# Mutating a nanobody against a Phenylobacterium response regulator

Target, a response regulator from Phenylobacterium sp. (possibly a single domain): MRLRSRGRHGGRYRRLVGRMEFEFRVLAVDADDKICVLLNNLLGDRGFDVMCVSTPVAAYRAVDQEASTLHALIVDIDVGGGRMGFEVARYARRLNGAIPVIFLSSAHHDSVEKFGVPGAAHVAKPFDPGLLVMILRELAAEHT

Starting nanobody, numbered sequentially like the target: EVQLVESGGGLVQAGGSLRLSCVASGITLSGRLMAWYRQPPGNERDWVATIFKSSTMYADSVKGRFTVSRDNAKNTLYLQMNSLEPEDTATYYCWDNFKGIWGQGTLVTVSS

Computed backbone of the complex, before any changes:
């Protein structure tokens, strides 16, 4: 029997009833720990398995390992400085061409049209967590 | 050129109803992530409602009273506002998420 234990900051209360079933797997990329905690709490209760990483290097590594099994990418445009979030999204799309993408940013930006990826949503911070869930569910429904 | 033009604002008594329209040109609204915001006099813009594909979401202050919808044939986004209250007085703006574009707004005044 393999035992797993997770703290609140590192994941979810998952492994319920001896078998965990996540409906959808999400990679979140944001250097702000408060955003990662929010996403884990909010989306985990809704059946999403959220992996949150805080750097572009960790994001590239996660995409390399998980691209074919990820159902969505949520990425802060400004992660790593210099708007590296756009590059992370483009990399993910090279490995999974249809992966749904949501960009997070500190302001309403017209840059997503020019530098993002086709069909990506954009959510400005601060945002309503329920709004993010709604967007993600619509994107995930089309992906499956 | 992409444009969003709001209309349908005006003066209405408390308890009344209005329907706002946002006509888009230069983009096709079908399936797009669109929202309504409002700016009360002397205040910042507040989120009101969002529509994305088949889903909608509302600010707590307007739930049950406001309905966002769109007519793809007319390339128009709507906000149906019922049971209006004086605190609903604001300039209402249509917003397209994907382009980051605002309309010029339409004023709604709710009198007591």
């Amino acid at each position: 029997m393999r035992l797993r234990s997770r703290g609140r900051h590192g994941g979810r209360y998952r492994r319920l009833v001896g078998r965990m079933e996540f409906e959808f797997r999400v990679l979140a990329v944001d250097a702000d720990d408060k955003i990662c905690v929010l996403l884990n709490n909010l989306l985990g209760d809704r059946g999403f398995d959220v992996m949150c990483v805080s750097t572009p290097v960790a994001a590239y590594r996660a995409v390399d390992q998980e691209a074919s099994t990820l159902h969505a990418l949520i990425v802060d445009i400004d992660v790593g400085g210099g708007r590296m979030g756009f590059e992370v999204a483009r990399y993910a799309r090279r490995l999974n061409g249809a992966i749904p993408v949501i960009f997070l940013s500190s302001a309403h930006h017209d840059s997503v049209e020019k530098f993002g990826v086709p069909g990506a949503a954009h959510v400005a911070k601060p945002f309503d967590p329920g709004l993010l869930v709604m967007i993600l569910r619509e994107l995930a429904a089309e992906h499956t | 050129e992409v444009q969003l033009v709001e209309s349908g604002g005006g003066l209405v008594q408390a308890g009344g109803s209005l329907r706002l329209s946002c006509v888009a040109s230069g983009i096709t609204l079908s399936g797009r992530l669109m929202a309504w915001y409002r700016q009360p006099p002397g205040n910042e813009r507040d989120w009101v409602a969002t529509i994305f594909k088949s889903s909608t979401m509302y600010a707590d202050s307007v739930k049950g009273r406001f309905t966002v919808s769109r007519d793809n044939a007319k390339n128009t986004l709507y906000l149906q506002m019922n049971s209006l209250e004086p605190e609903d007085t604001a300039t209402y703006y249509c917003w397209d998420n994907f382009k980051g574009i605002w309309g010029q707004g339409t004023l709604v005044t709710v009198s007591s």

All structures and binding effects described here are computed predictions, not measurements.

## 1. Candidate N97→Y/K99→G/G100→A

In the binder's CDR3, N97 packs against target H122 and hydrogen-bonds to its backbone, K99 forms a salt bridge with target E113, and G100 has no steady contact. The binder bearing N97→Y/K99→G/G100→A is predicted to fall far short of the parent sequence, here the starting nanobody. No reliable pose emerges. Losing the amide or the charge could matter, but the mutations cannot be judged separately.

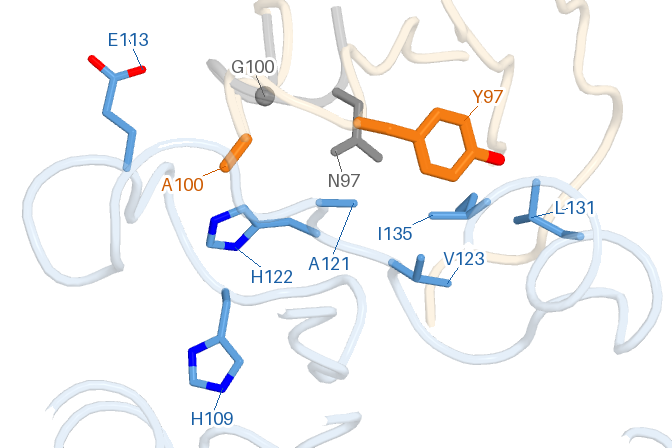
N97→Y and G100→A near target E113, A121 and H122, with old side chains gray, new ones orange and target residues blue. Each close-up shows one of several predicted models, with close polar atoms joined by dashes; a bond that most other predictions lack is treated as absent in the text.

## 2. Candidate T50→K

Binder T50, in CDR2, rests against L131 on a target helix. The modelled interaction between the target and the T50→K variant suffers badly, and the binder finds no convincing placement. A long, charged lysine is probably a poor neighbor for this nonpolar leucine.

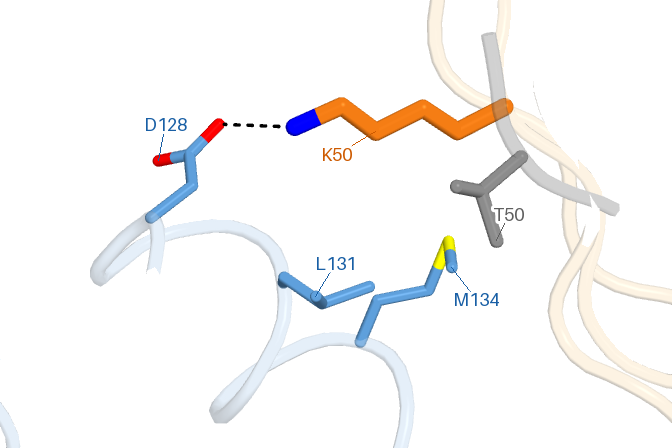
T50→K beside target D128, L131 and M134.

## 3. Candidate T50→S

Serine keeps the hydroxyl of binder T50 but removes a methyl group from the residue touching target L131. After T50→S, the binder is expected to hold the target far more loosely than the parent sequence does. Again the pose is uncertain. Since a smaller, neutral residue also fares poorly, threonine's branched shape may be what suits this site.

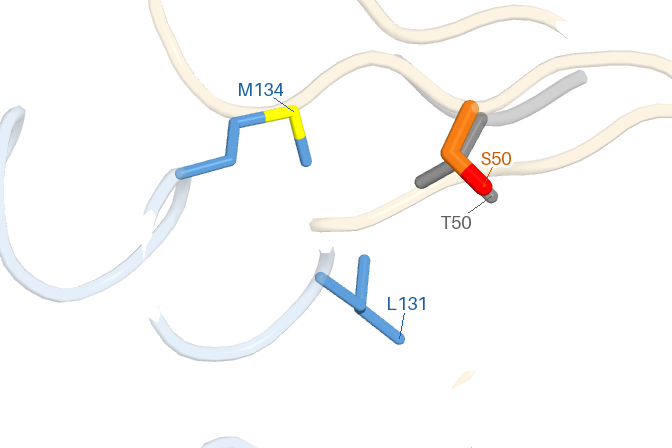
T50→S beside target L131 and M134.

## 4. Candidate F52→Y/S54→N/S55→R

In CDR2, F52 lies against target I135, E138 and L139. Binder S54 and S55 both hydrogen-bond to target E138, and S55 also packs against it and target M134. The binder with F52→Y/S54→N/S55→R is computed to underperform the parent sequence by a wide margin, with no dependable pose. A hydroxyl in a nonpolar patch or a bulky arginine at 55 could disrupt the fit, though neither is isolated.

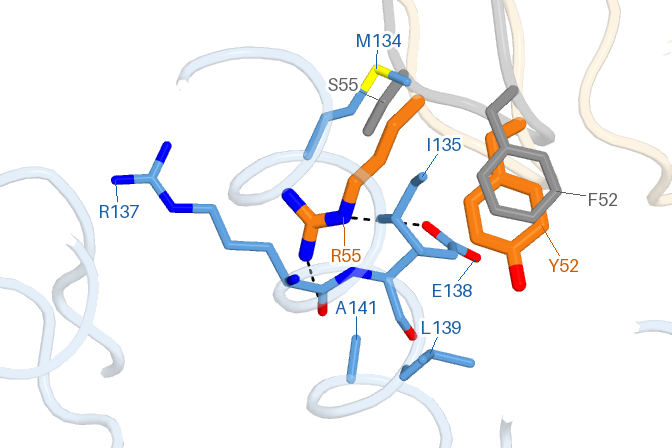
F52→Y and S55→R near target M134, I135, E138 and L139.

## 5. Candidate L33→K

Binder L33, in CDR1, makes a hydrophobic contact with target I135. L33→K is predicted to make the nanobody bind much worse. The complex has no trustworthy arrangement, plausibly because lysine is a poor match for the shape and nonpolar character of this site.

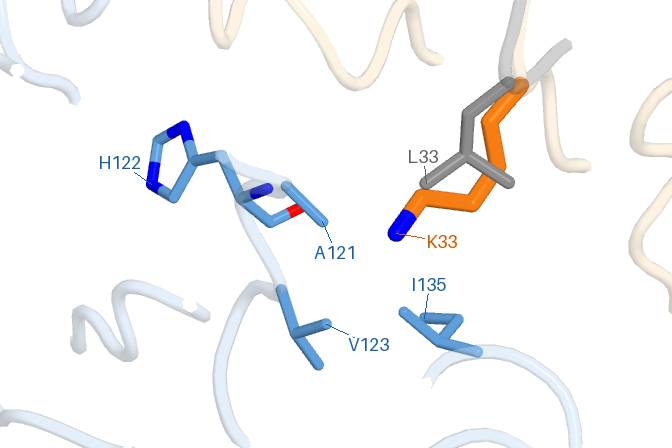
L33→K near target A121, V123 and I135.

## 6. Candidate K53→R

Binder K53, in CDR2, lies along target E138 and E142 and forms a salt bridge with the latter. The binder bearing K53→R outperforms the parent sequence in the prediction.

R53 forms salt bridges with both glutamates and hydrogen-bonds to the backbone of E138. Its broad guanidinium group can engage several acceptors at once, which likely explains the gain. Binder L33 also reaches target A121, and framework W47 meets target D128 and L131, while the S54 hydrogen bond and the S55 backbone bond to target E138 disappear. K53→R joins the parent sequence.

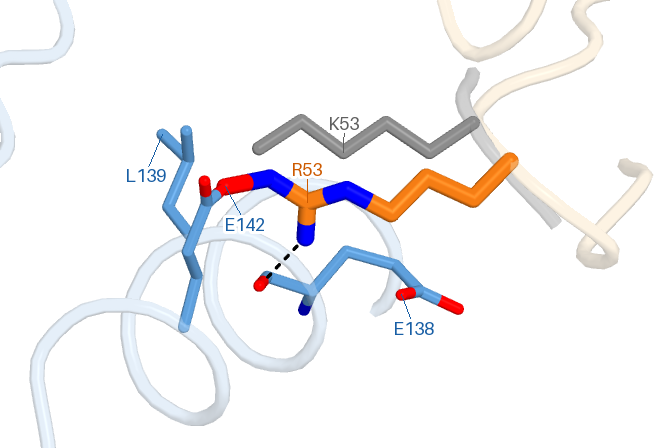
K53→R beside target E138, L139 and E142.

## 7. Candidate N97→E

Binder N97 now packs against the target strand at A121 and H122, retaining its bond to the H122 backbone. The predicted interaction between the target and the N97→E variant suffers.

The pose shifts, and E97 hydrogen-bonds to target H108 and the backbone of A124. Binder R32 gains a salt bridge with target E113, but L33 leaves target A121 and framework Y37 leaves target H108. Glutamate lacks asparagine's side-chain hydrogen-bond donor, which may be why the original attachment to the strand is lost.

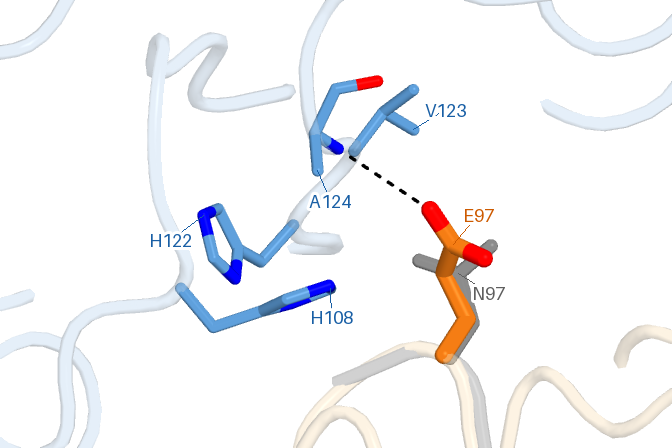
N97→E near target H108, H122 and A124, with the parent sequence overlaid on the candidate's pose.

## 8. Candidate T50→K/S55→R/N97→I

Binder T50 touches target L131 and M134, S55 packs against target M134 and hydrogen-bonds to E138, and N97 holds the target strand. After T50→K/S55→R/N97→I, the binder is expected to grip the target far more loosely than the parent sequence does. No credible pose results. T50→K was damaging alone in an earlier background, so little can be inferred about the other mutations.

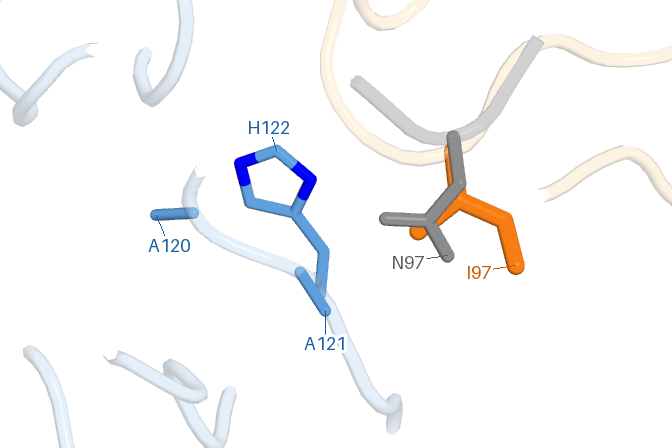
N97→I near target A120, A121 and H122, with the candidate overlaid on the parent sequence's pose.

## 9. Candidate R32→H/N97→E/F98→A

R32, in CDR1, has no steady contact. In CDR3, N97 bonds to the backbone of target H122, and F98 covers the target loop residues G119 and A120. The binder with R32→H/N97→E/F98→A is modelled as far weaker than the parent sequence.

In a shifted pose, E97 hydrogen-bonds to target H122 and A124, A98 only grazes target H122, and H32 remains unengaged. The drop exceeds that of N97→E alone. Losing the phenyl ring's packing is a plausible cause, although R32→H may contribute.

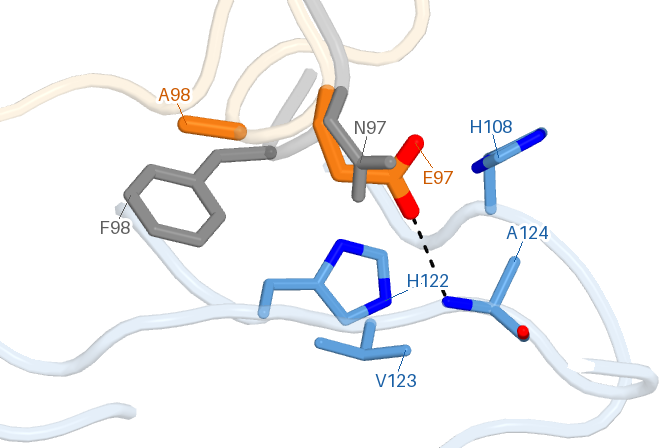
N97→E and F98→A near target H108, H122 and A124, with the parent sequence overlaid on the candidate's pose.

## 10. Candidate N97→K

This mutation replaces the binder amide beside target A121 and H122 with a flexible amine. N97→K is predicted to make binding much worse, and the binder's position becomes uncertain. With both charges disfavored, the strand seems to call for the short reach and neutral hydrogen bonding of asparagine.

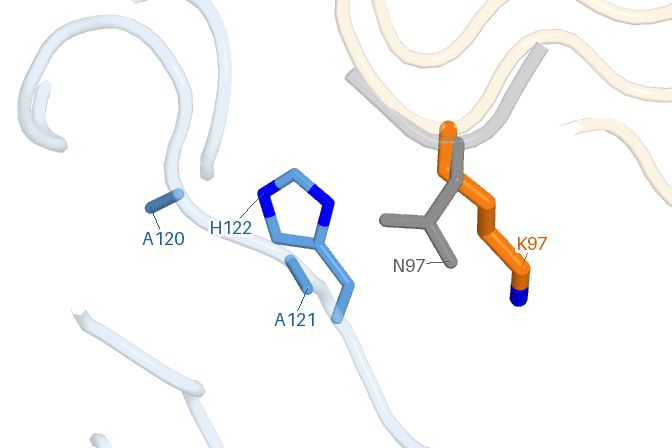
N97→K near target A120, A121 and H122, with the candidate overlaid on the parent sequence's pose.

## 11. Candidate T50→D

Aspartate puts a negative charge where binder T50 meets target L131 and M134. The binder bearing T50→D is computed to lag far behind the parent sequence and has no well-defined pose. Lysine, serine and aspartate all lack threonine's methyl-bearing branch, which may fit against these nonpolar residues or support the binder's own structure.

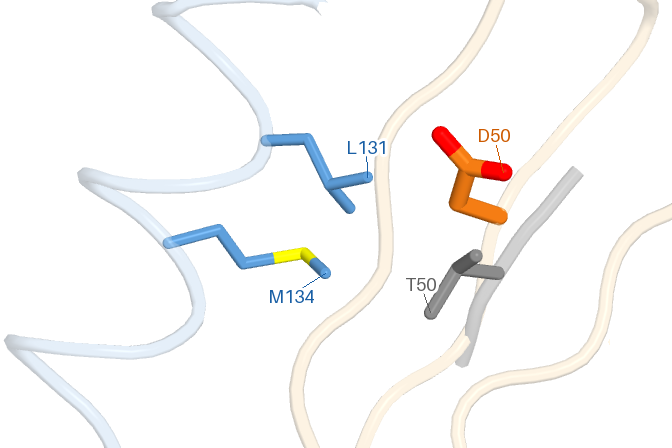
T50→D beside target L131 and M134.

## 12. Candidate F52→A

The ring of binder F52 spans target I135, E138 and L139. The modelled interaction between the target and the F52→A variant suffers.

Of these partners, A52 retains only E138. The pose shifts, binder R53 loses its bond to the E138 backbone, and binder Y37 and W95 find backbone bonds to target A124 and H122, respectively. These apparently cannot make up for the ring's hydrophobic packing.

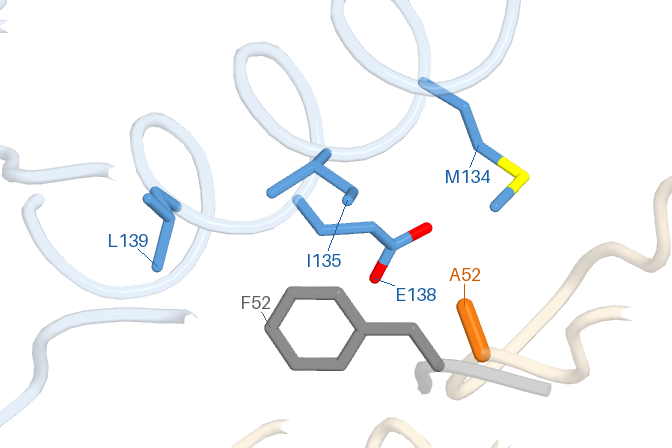
F52→A near target I135, E138 and L139.

## 13. Candidate S55→A

Binder S55 packs against target M134 and E138, and its hydroxyl bonds to that glutamate. After S55→A, the binder is expected to hold the target more loosely than the parent sequence does.

A55 keeps the packing but loses the hydrogen bond, suggesting that the hydroxyl is useful in itself. Binder L33, Y37 and W47 also lose contacts, so that bond may not be the whole explanation.

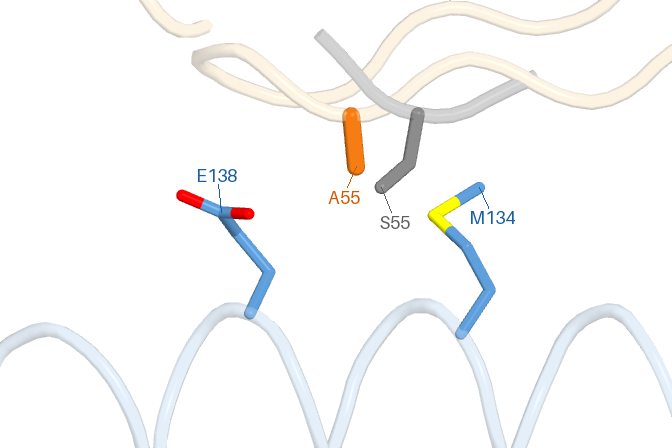
S55→A beside target M134 and E138.

## 14. Candidate L33→F

Binder L33 sits against target A121 and I135, and phenylalanine offers a larger nonpolar side chain there. The binder with L33→F is predicted to underperform the parent sequence severely, with no reliable placement. Taken with L33→K, this suggests that the site needs leucine's size and shape as well as its hydrophobicity.

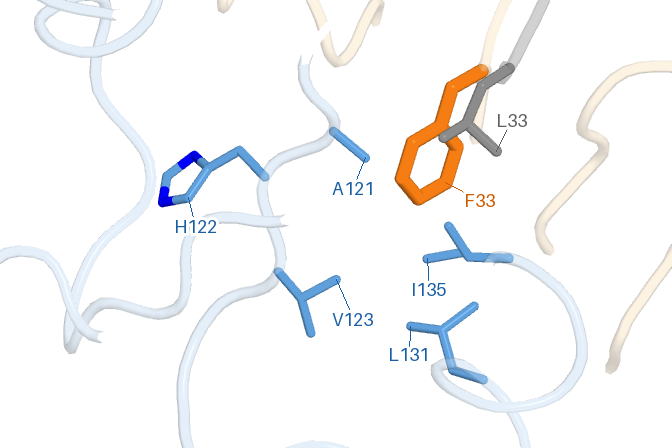
L33→F near target A121, V123 and I135.

## 15. Candidate T28→I/R32→H/S54→R

In the parent sequence, neither T28 and R32 in CDR1 nor S54 in CDR2 makes steady contact with the target. T28→I/R32→H/S54→R is predicted to make the nanobody bind better.

I28 and H32 stay unengaged, R54 brushes target E138, and binder S55 regains its backbone bond to that glutamate. Meanwhile, binder L33, Y37 and W47 lose contacts with target A121, H108 and D128, respectively. Positive charge near the acidic helix may help, but the contacts do not clearly explain the gain or single out a mutation. All three join R53 in the parent sequence.

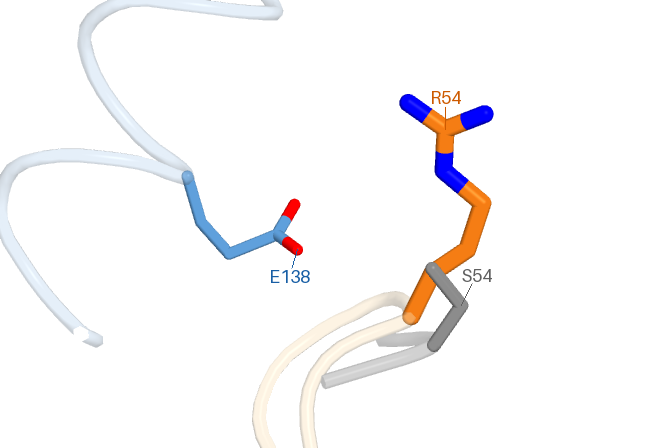
S54→R beside target E138.

## 16. Candidate N97→E

In this background, binder N97 packs against target H122 and bonds to it through both backbone and side chain. The binder bearing N97→E falls far below the updated parent sequence in the prediction.

E97 again bonds to target H108 and the A124 backbone, while binder F98 loses target G119 and A120. Asparagine thus seems to help position its aromatic neighbor as well as anchor the loop to the strand.

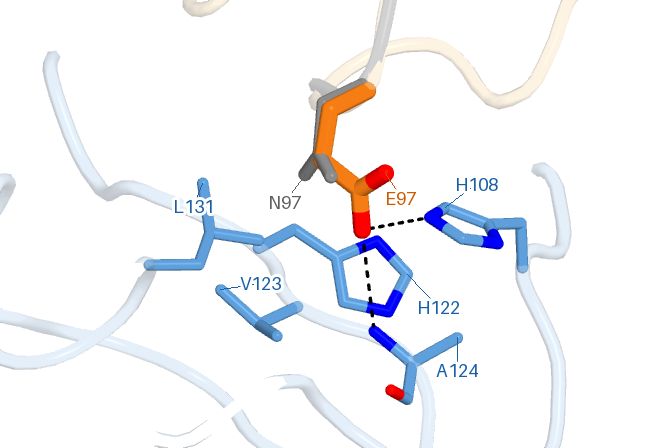
N97→E near target H108, H122 and A124, with the parent sequence overlaid on the candidate's pose.

## 17. Candidate G100→M

Binder G100, in CDR3, has no side chain and no steady target contact. The computed interaction between the target and the G100→M variant benefits.

M100 packs against target V112 and H122. Its long, flexible, nonpolar side chain probably covers surface that glycine leaves unused. The earlier G100→A came with other mutations, so it does not show whether a shorter residue would serve. G100→M joins the parent sequence.

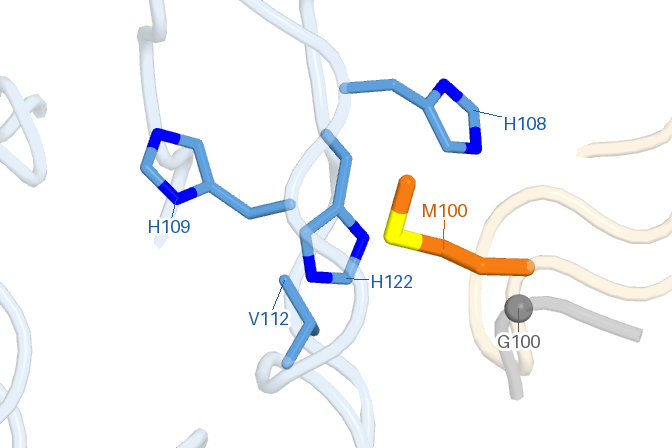
G100→M near target H108, V112 and H122.

## 18. Candidate F52→L

Leucine keeps a hydrophobic side chain where binder F52 meets target I135, E138 and L139. After F52→L, the binder is expected to hold the target far more loosely than the parent sequence does, and no convincing pose emerges. Together with F52→A, this points to a preference for the flat phenyl ring. The contacts do not explain why leucine fares worse than alanine.

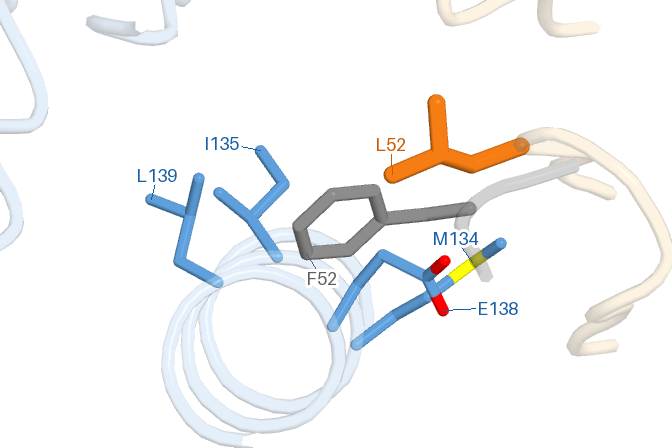
F52→L near target I135, E138 and L139.

## What the target wants from a binder

The best design carries T28→I/R32→H/K53→R/S54→R/G100→M. It has a confidently modelled interface and is predicted to bind far better than the starting nanobody.

Final sequence: EVQLVESGGGLVQAGGSLRLSCVASGIILSGHLMAWYRQPPGNERDWVATIFRRSTMYADSVKGRFTVSRDNAKNTLYLQMNSLEPEDTATYYCWDNFKMIWGQGTLVTVSS

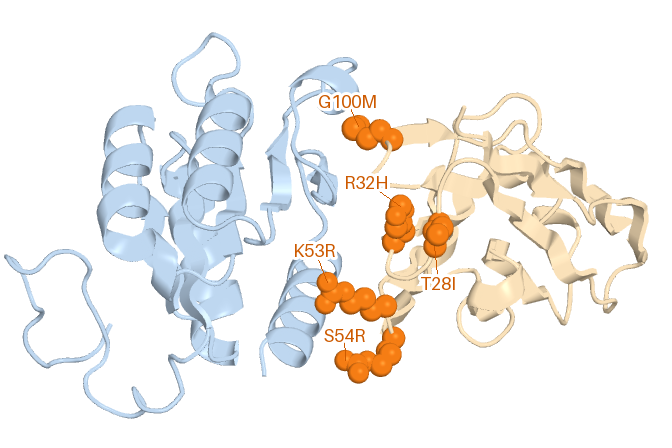
The final complex, with the target pale blue, the binder pale orange and side chains that differ from the start as orange spheres.

The predictions favor close nonpolar packing along the target helix spanning G130 to E142. Binder L33 meets I135, F52 covers I135 and L139, and M57, which is never varied, lies against G130, L131 and M134. Threonine is preferred at binder position 50, although it is not among the final design's steady contacts.

At the acidic end of that helix, the predictions favor positive charge and hydrogen-bond donors. In the final model, binder R53 pairs with target E142, R54 pairs with target E138, and the small hydroxyl of S55 bonds to E138. The evidence is firmer for R53 than for R54, which arrives alongside other mutations.

At the target strand and its surroundings, they favor a neutral amide at binder 97 for the H122 backbone and a long nonpolar side chain at 100 for V112 and H122. An aromatic ring at 98 probably helps by covering target G119 to A121.

The mutations to avoid, by these predictions, are those that put charge at binder 33, 50 or 97, remove the hydroxyl at 55, or reshape the side chains at 33, 50 and 52, even as mildly as T50→S or F52→L.